Researcher: The target is a coenzyme Q-binding protein, a COQ10 START domain-containing protein from Actinomycetota.

Target sequence: MPDSAVESEIIAATPEHCFAVAADVEHYPEWAHDVKEVTIRERDAQSRPVLVDYRVAALGRSTSYSLKYDYSKAPQSISWHLAEGDIERAIDGEYRFESSGDATKVTYLLSIELVVPIPGFIKRRAEGRILHTLKELKVRCES

Starting minibinder: SNELLVYQILIFVAALVYGGFLPPFGGGGFDEEFERDLRRLEDRAHRMSYEEFLRRLERILDDYERRMAERARQ

Computed backbone of the complex, before any changes:
């Protein structure tokens, strides 16, 4: 069973544009149905979000977690890890942006561990969801 | 207890389907049958083994994915 999921997509936009869209966390609720609130707690010297609180709600329930973002490899990469979470023990993620002619190859890596074991069929579905996430990024970047 | 385990799995699954645990993006289409099925499963979870709960949950996910695939082809 894989501990993380990796997917890639070719997006018809520059690496800088893809980075800008991916880093625009304040607007995620506009197009991520279950992300109900996004609160930026800290920004770096360039006003980029570094510590971000998320509230996700479904089925009349919600969970909250905080992510700390790492821009040391910007604009070629954005990564994040869990700072604090209700039911999450670890979240580690990364977007990579690689120039590919006039387009960008975007790679998304995600690993999530809950405080309880995640059944394998759910992990497989999580991997499939990452591809969907990349297609939504593609739509947003190309619009 | 099984109650905590069931709760965490159900909210994770719902958030996973709708993209809530996949920042910065992601979200599947809303589906009333999926929501109704998960709610019904949650209500009955205390009356079944954990193994049976997982089998029913997998079936609910399979049904949702089938419906979404059908909608995408239309």
């Amino acid at each position: 069973m894989p501990d993380s999921a990796v997917e890639s997509e070719i997006i018809a936009a520059t690496p800088e544009h893809c980075f800008a869209v991916a880093a625009d966390v304040e607007h995620y609720p506009e197009w991520a149905h279950d992300v109900k609130e996004v609160t930026i707690r800290e920004r770096d010297a360039q006003s980029r979000p570094v510590l971000v609180d998320y509230r996700v709600a479904a089925l009349g329930r919600s969970t909250s977690y905080s992510l700390k973002y790492d821009y040391s490899k910007a604009p070629q990469s954005i990564s994040w890890h869990l700072a604090e979470g209700d039911i999450e023990r670890a979240i580690d993620g990364e977007y990579r942006f690689e120039s590919s002619g006039d387009a960008t190859k975007v790679t998304y890596l995600l690993s999530i561990e809950l405080v309880v074991p995640i059944p394998g069929f759910i992990k497989r579905r999580a991997e499939g969801r990452i591809l969907h996430t990349l297609k939504e990024l593609k739509v947003r970047c190309e619009s | 207890s099984n109650e905590l385990l069931v709760y965490q799995i159900l909210i994770f699954v719902a958030a996973l389907v709708y993209g809530g645990f996949l920042p910065p993006f992601g979200g599947g289409g809303f589906d009333e049958e999926f929501e109704r099925d998960l709610r019904r499963l949650e209500d009955r979870a205390h009356r079944m083994s954990y193994e049976e709960f997982l089998r029913r949950l997998e079936r609910i996910l399979d049904d949702y994915e089938r419906r979404m695939a059908e909608r995408a082809r239309q």

Modeller: Every structure and binding effect here is a computed prediction, presumably a sensible guess, and none is a measurement.

Researcher: What do I11M and P23K do? Binder I11 touches target R61, while P23 lies against target Y54, Y65 and L67 and makes a backbone hydrogen bond to Y108.

Modeller: Predicted binding is about the same, so the start remains the running best. The binder docks differently, with M11 lacking a steady partner and K23 meeting target H33. The new arrangement may compensate for the lost contacts.

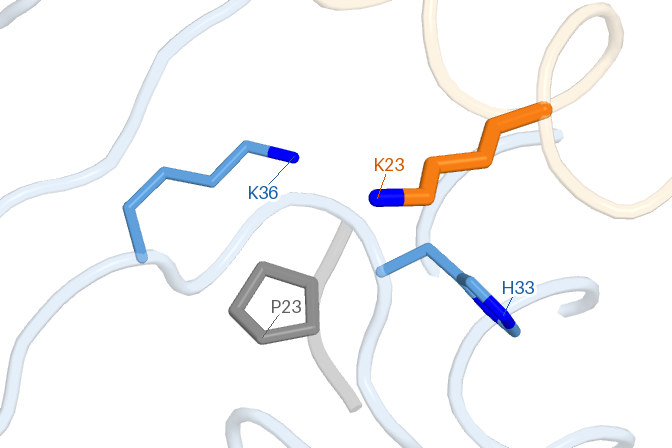
P23K near target H33 and K36, with the old binder overlaid on the new pose, the old side chain gray, the new one orange and target residues blue. In every panel, a dashed line is a polar contact in that particular model; only those that persist from model to model count as bonds in the text.

Researcher: And F21V with E65Y? Binder loop residue F21 contacts target T63, Y65, I87 and E88, and E65 in helix 3 forms a salt bridge with target R125.

Modeller: This variant is predicted to bind worse and is dropped. Its placement is too uncertain to read contacts from, though losing the acid beside target R125 may contribute.

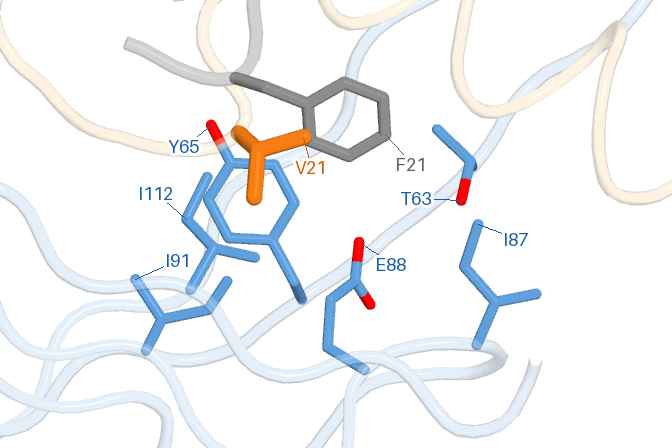
F21V with target T63, Y65, I87 and E88.

Researcher: What about Y7W and L38F? Binder Y7 in helix 1 touches target R61, and L38 in helix 2 touches target L59.

Modeller: Predicted binding hardly changes, and neither is kept. W7 only grazes target R61, while F38 still meets target L59, which seems to accept either hydrophobic partner.

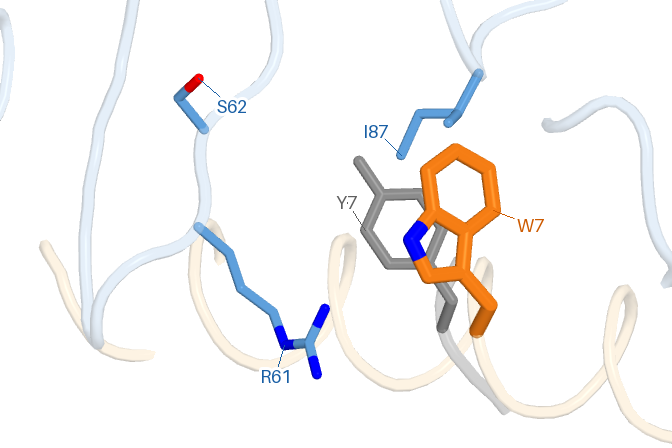
Y7W beside target R61, S62 and I87.

Researcher: Binder E42 and E65 form salt bridges with target R61 and R125, respectively. What happens with E42A and E65R?

Modeller: The pair is predicted to bind worse, so the start stays. No reliable pose emerges. Removing both acids and putting a positive charge near target R125 plausibly hurts, but the effects cannot be separated.

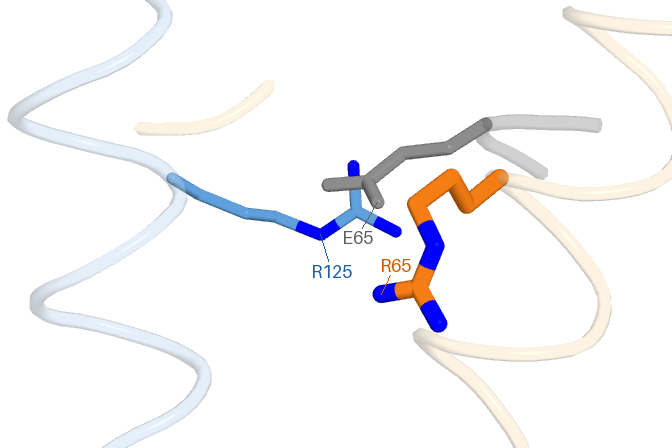
E65R and target R125.

Researcher: How about R39V with D62M? Binder R39 brushes target L59, and D62 pairs with the charge of target R125.

Modeller: It is predicted to bind about as well and is not carried forward. V39 rests against target L59, while M62 scarcely reaches target R125. Added hydrophobic contact may offset the lost salt bridge.

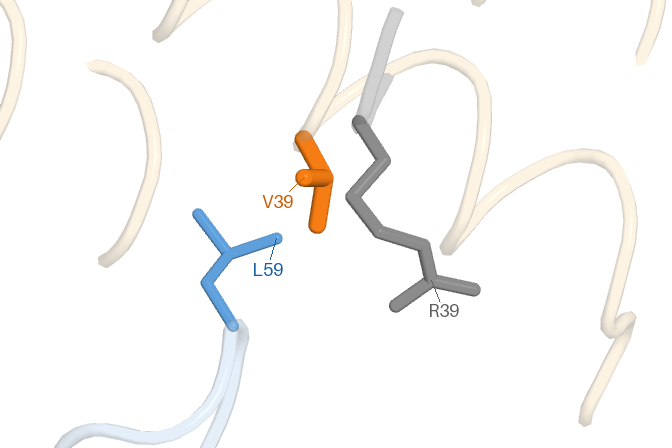
R39V next to target L59.

Researcher: What of F21G and E65D? They replace the binder's ring against target T63, Y65, I87 and E88, and its acid paired with target R125.

Modeller: This variant is predicted to bind far better and becomes the running best. The G21 backbone hydrogen-bonds to target Y65, and D65 keeps the salt bridge. The binder shifts, so its I9 and L10 take over target V116 from L5 and Q8. Glycine may allow a loop shape that phenylalanine and valine resist, although the shorter acid could also matter.

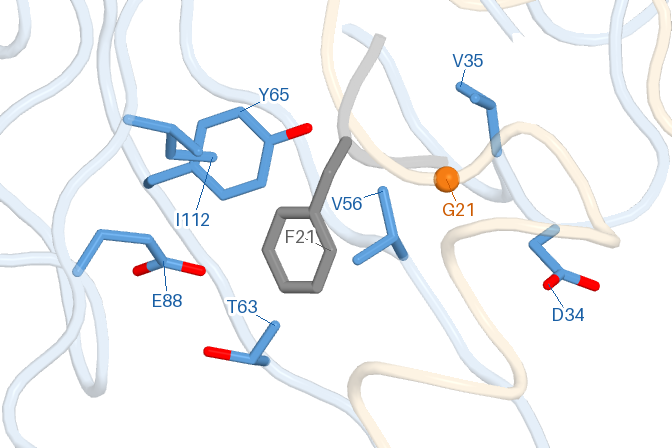
F21G among target D34, V56, T63, Y65 and E88.

Researcher: From there, what do Y18W and E58V do? Binder Y18 now lies against target R125, and E58 against target F121.

Modeller: They are predicted to make binding far worse and are discarded. In a different pose, W18 grazes target I87 and V58 meets target R61. Perhaps the larger ring or the branched valine fits poorly at its former site.

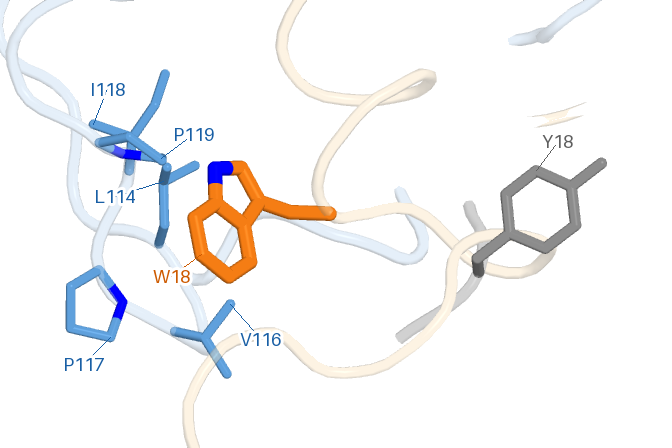
Y18W near target L114, V116 and P119, with the old binder overlaid on the new pose.

Researcher: And Y7E with I11F? Binder Y7 now has no steady partner, and I11 only brushes target L59.

Modeller: Far worse binding is predicted, so the running best holds. E7 remains free, F11 reaches target I87, and binder I9 and L10 leave target V116. The new ring may draw helix 1 out of position.

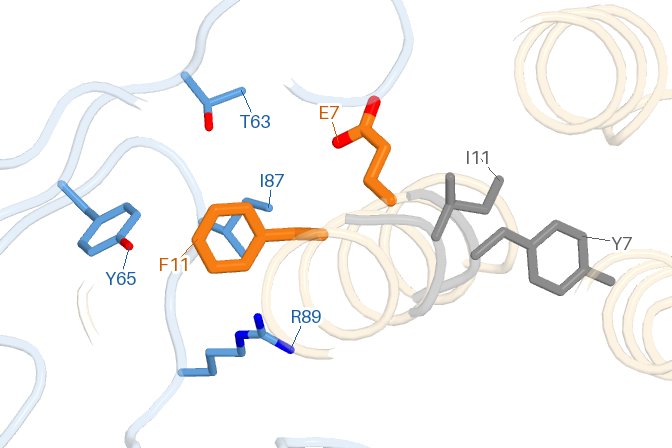
I11F and Y7E with target T63, Y65, I87 and R89, the old binder overlaid on the new pose.

Researcher: What about L10V and P24Q? Binder L10 covers target V116 and P119, while P24 sits against target Y108, I130 and T133.

Modeller: This variant is predicted to bind far worse and is dropped. V10 retains only target P119, Q24 has no lasting contact, and binder G19 loses its backbone hydrogen bonds to target H33 and D34 as the pose shifts. Leucine's reach, proline's rigidity or both probably matter.

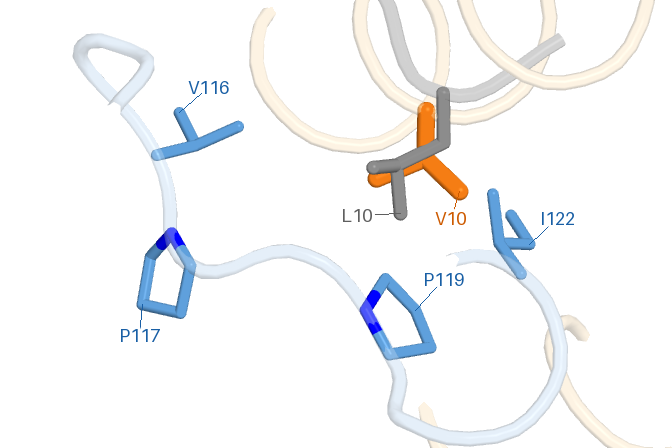
L10V with target V116, P119 and I122.

Researcher: How do G20W and E42Q fare? Binder G20 lightly touches target A32, D34 and V35, and E42 bridges to target R61.

Modeller: They fare far worse in predicted binding, and neither stays. W20 contacts target V56 and Y65, but Q42 loses the salt bridge and binder I9 and L10 slip off target V116. Making room for tryptophan may cost more than its contacts return.

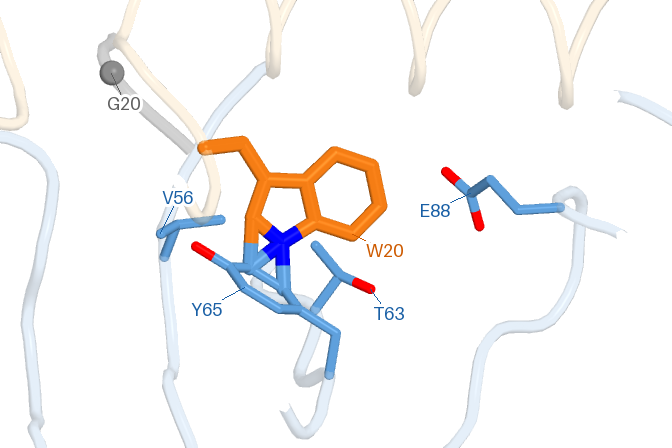
G20W near target V56, T63, Y65 and E88, with the old binder overlaid on the new pose.

Researcher: And F25Y with L61M? Binder F25 contacts target Y28, V35, Y54 and Y65, with a backbone hydrogen bond to T133. Binder L61 touches target F121 and R125.

Modeller: Predicted binding is essentially level, leaving the running best unchanged. The pose shifts and Y25 has no steady contact, while M61 adds target I122. Gains there and elsewhere may balance the loss of the ring's contacts.

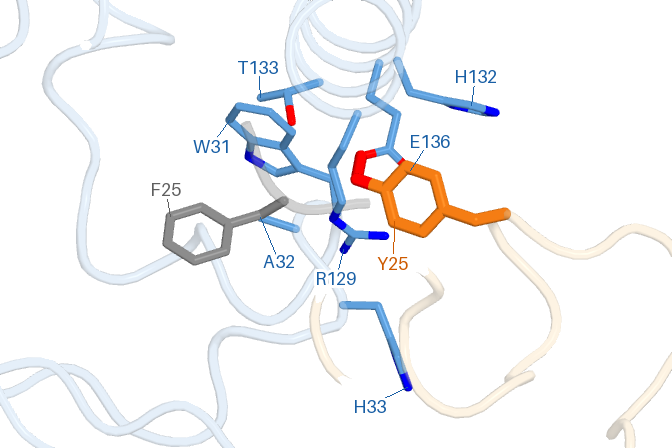
F25Y with target W31, R129 and H132, the old binder overlaid on the new pose.

Researcher: What if that same ring is replaced through F25D, alongside L57Y? Binder L57 rests on target F121.

Modeller: That variant is predicted to bind far worse and is set aside. D25 has no stable partner, Y57 adds target I122, and the shifted binder loses G19's bond to target H33. Tyrosine at 25 also disengages without a net penalty, so aspartate's charge or the bulk at 57 may be the difference.

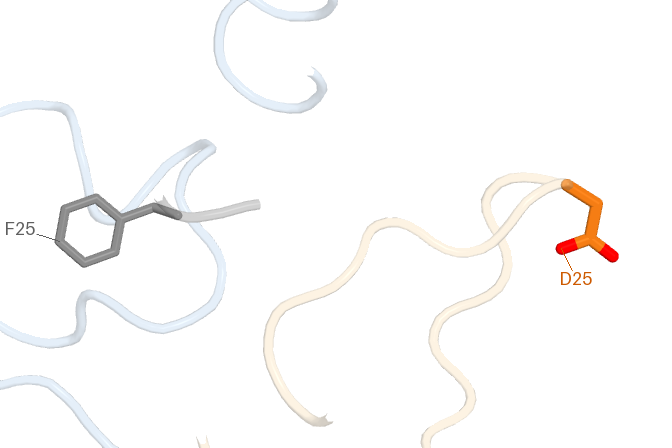
F25D with the old binder overlaid on the new pose and no target residue close enough to draw.

Researcher: What about G28S with L61M? Binder G28 skims target W31 and R129, and L61 contacts target F121 and R125.

Modeller: The pair is predicted to bind better, and both join the running best. S28 has no steady partner, M61 adds target I122, and the backbone bond to target T133 passes from binder F25 to P24. Flexible methionine may fit this patch while serine adjusts the loop, but neither effect is isolated.

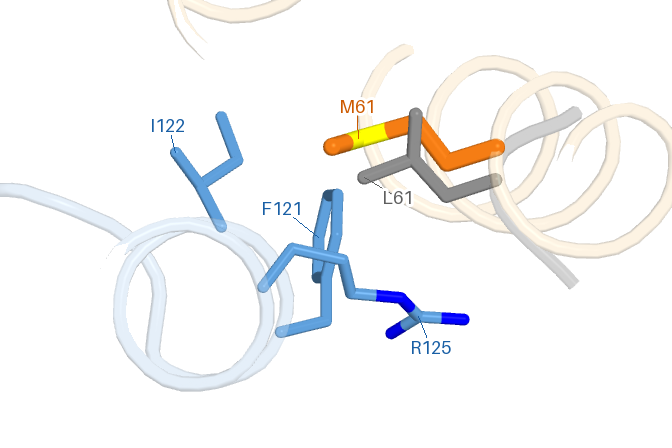
L61M against target F121, I122 and R125.

Researcher: And G21T with L54R? Binder G21 hydrogen-bonds to target Y65, and L54 lies on target P119 and F121.

Modeller: Binding is predicted to be worse, so neither is kept. T21 loses the bond as the pose shifts, and R54 hardly reaches the old partners. Threonine may restrict the loop, and charged arginine probably suits that nonpolar patch poorly.

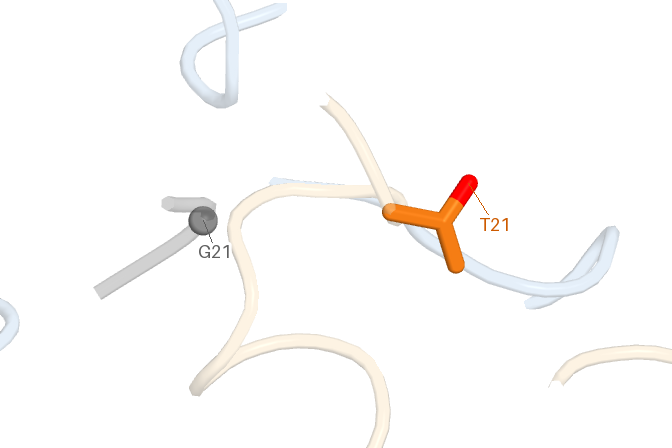
G21T with the old binder overlaid on the new pose and no target residue near enough to show.

Researcher: How about L10N and V17A? Binder L10 now touches target V116, P119 and I122, and V17 touches target R125, A126 and R129.

Modeller: This variant is predicted to bind far worse and is discarded. N10 keeps only target P119, and A17 only target A126. A polar replacement and a smaller one likely thin the hydrophobic face of helix 1.

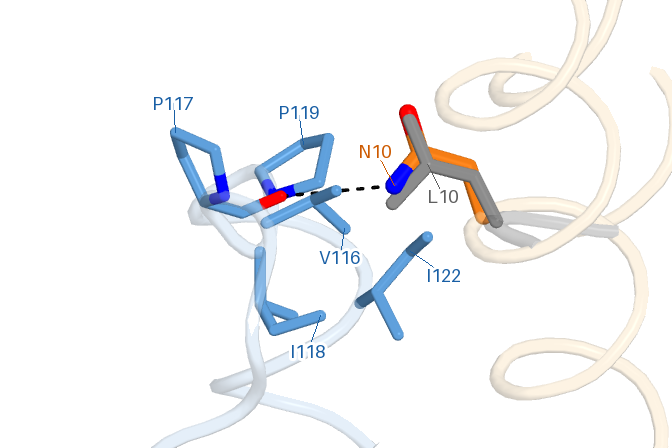
L10N beside target V116, P119 and I122.

Researcher: What do S28D and L57F do? Binder S28 has no steady contact, and L57 touches target F121.

Modeller: They are predicted to bind worse than the running best, which stays. D28 grazes target R129 and F57 adds target I122, but binder V17 loses target R125, and binder E35 approaches target D34. Repulsion between those acids may contribute.

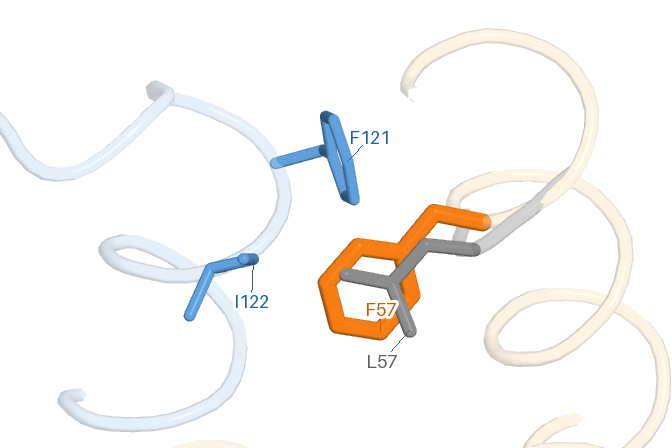
L57F with target F121 and I122.

Researcher: And G27I with E58Y? Binder G27 brushes target W31, A32 and R129, while E58 lies against target F121.

Modeller: Worse binding is predicted, and both are left out. I27 gains a backbone hydrogen bond to target R129 and contact with E136, and Y58 keeps target F121. Binder L10 loses target I122, but the contacts do not clearly explain the decline.

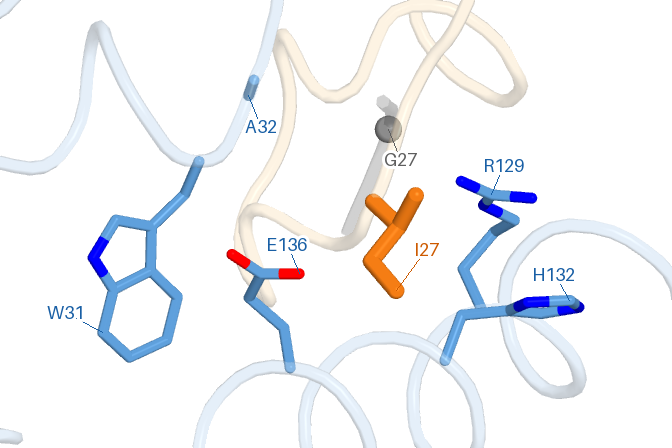
G27I near target W31, R129 and E136.

Researcher: What about P23L and L57M? Binder P23 sits against target Y65 and I91, and L57 against target F121.

Modeller: This variant is predicted to bind worse and is not kept. L23 meets target L110, R129 and I130, and M57 adds target I122, but binder P24 loses target Y108 and T133. In this pose, proline at 23 may hold its neighbor in place.

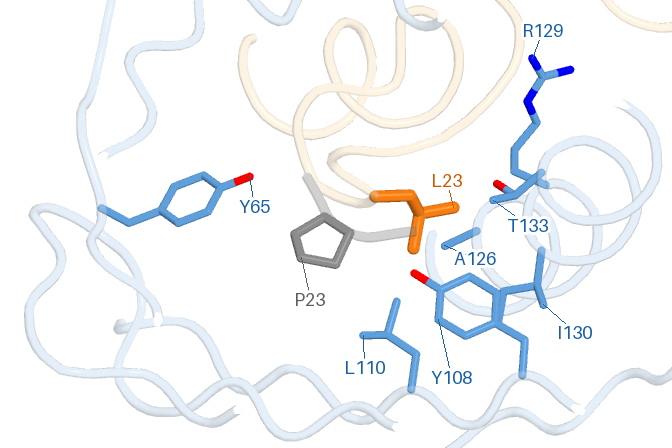
P23L among target Y65, Y108, L110, R129 and I130.

Researcher: Which design is best overall?

Modeller: The one carrying F21G, G28S, L61M and E65D, which is predicted to bind far better than the start, with a confidently modelled interface.

Final sequence: SNELLVYQILIFVAALVYGGGLPPFGGSGFDEEFERDLRRLEDRAHRMSYEEFLRRLERIMDDYDRRMAERARQ

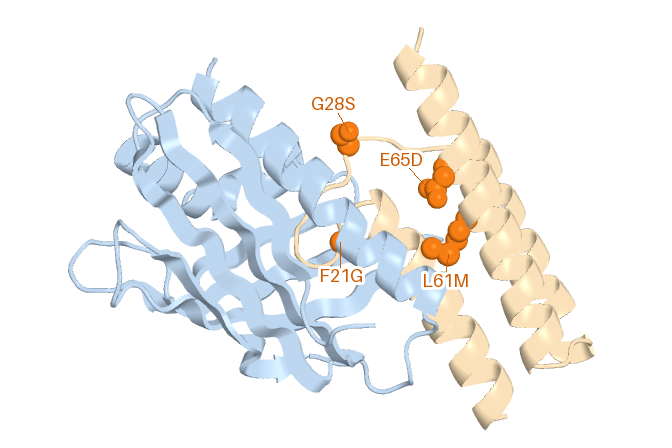
The final complex, with the target pale blue, the binder pale orange and side chains that differ from the start as orange spheres.

Researcher: So what does this target want from a binder?

Modeller: The predictions favor a hydrophobic helix 1, with binder I9 and L10 on target V116 and binder V17 and Y18 against target R125 and R129. In the loop, they favor glycines at 19 and 21, whose backbones bond to target H33, D34 and Y65, followed by prolines at 23 and 24. Binder F25 lies among target tyrosines, though its contacts seem replaceable.

They also favor nonpolar binder L54, L57 and M61 around target F121, and acids facing the arginines: binder E42 for target R61, and binder D62 and D65 for target R125, with D62 apparently less essential.

They disfavor variants that shrink binder 10 or 17, add bulk at 20 or 27, branch at 21, put charge at 25 or 54, replace L57, or remove the acid at 42 or 65. Because the replacements come in pairs, each preference is an inference. Extra contacts often bring no predicted benefit when helix 1 or the loop loses its hold elsewhere.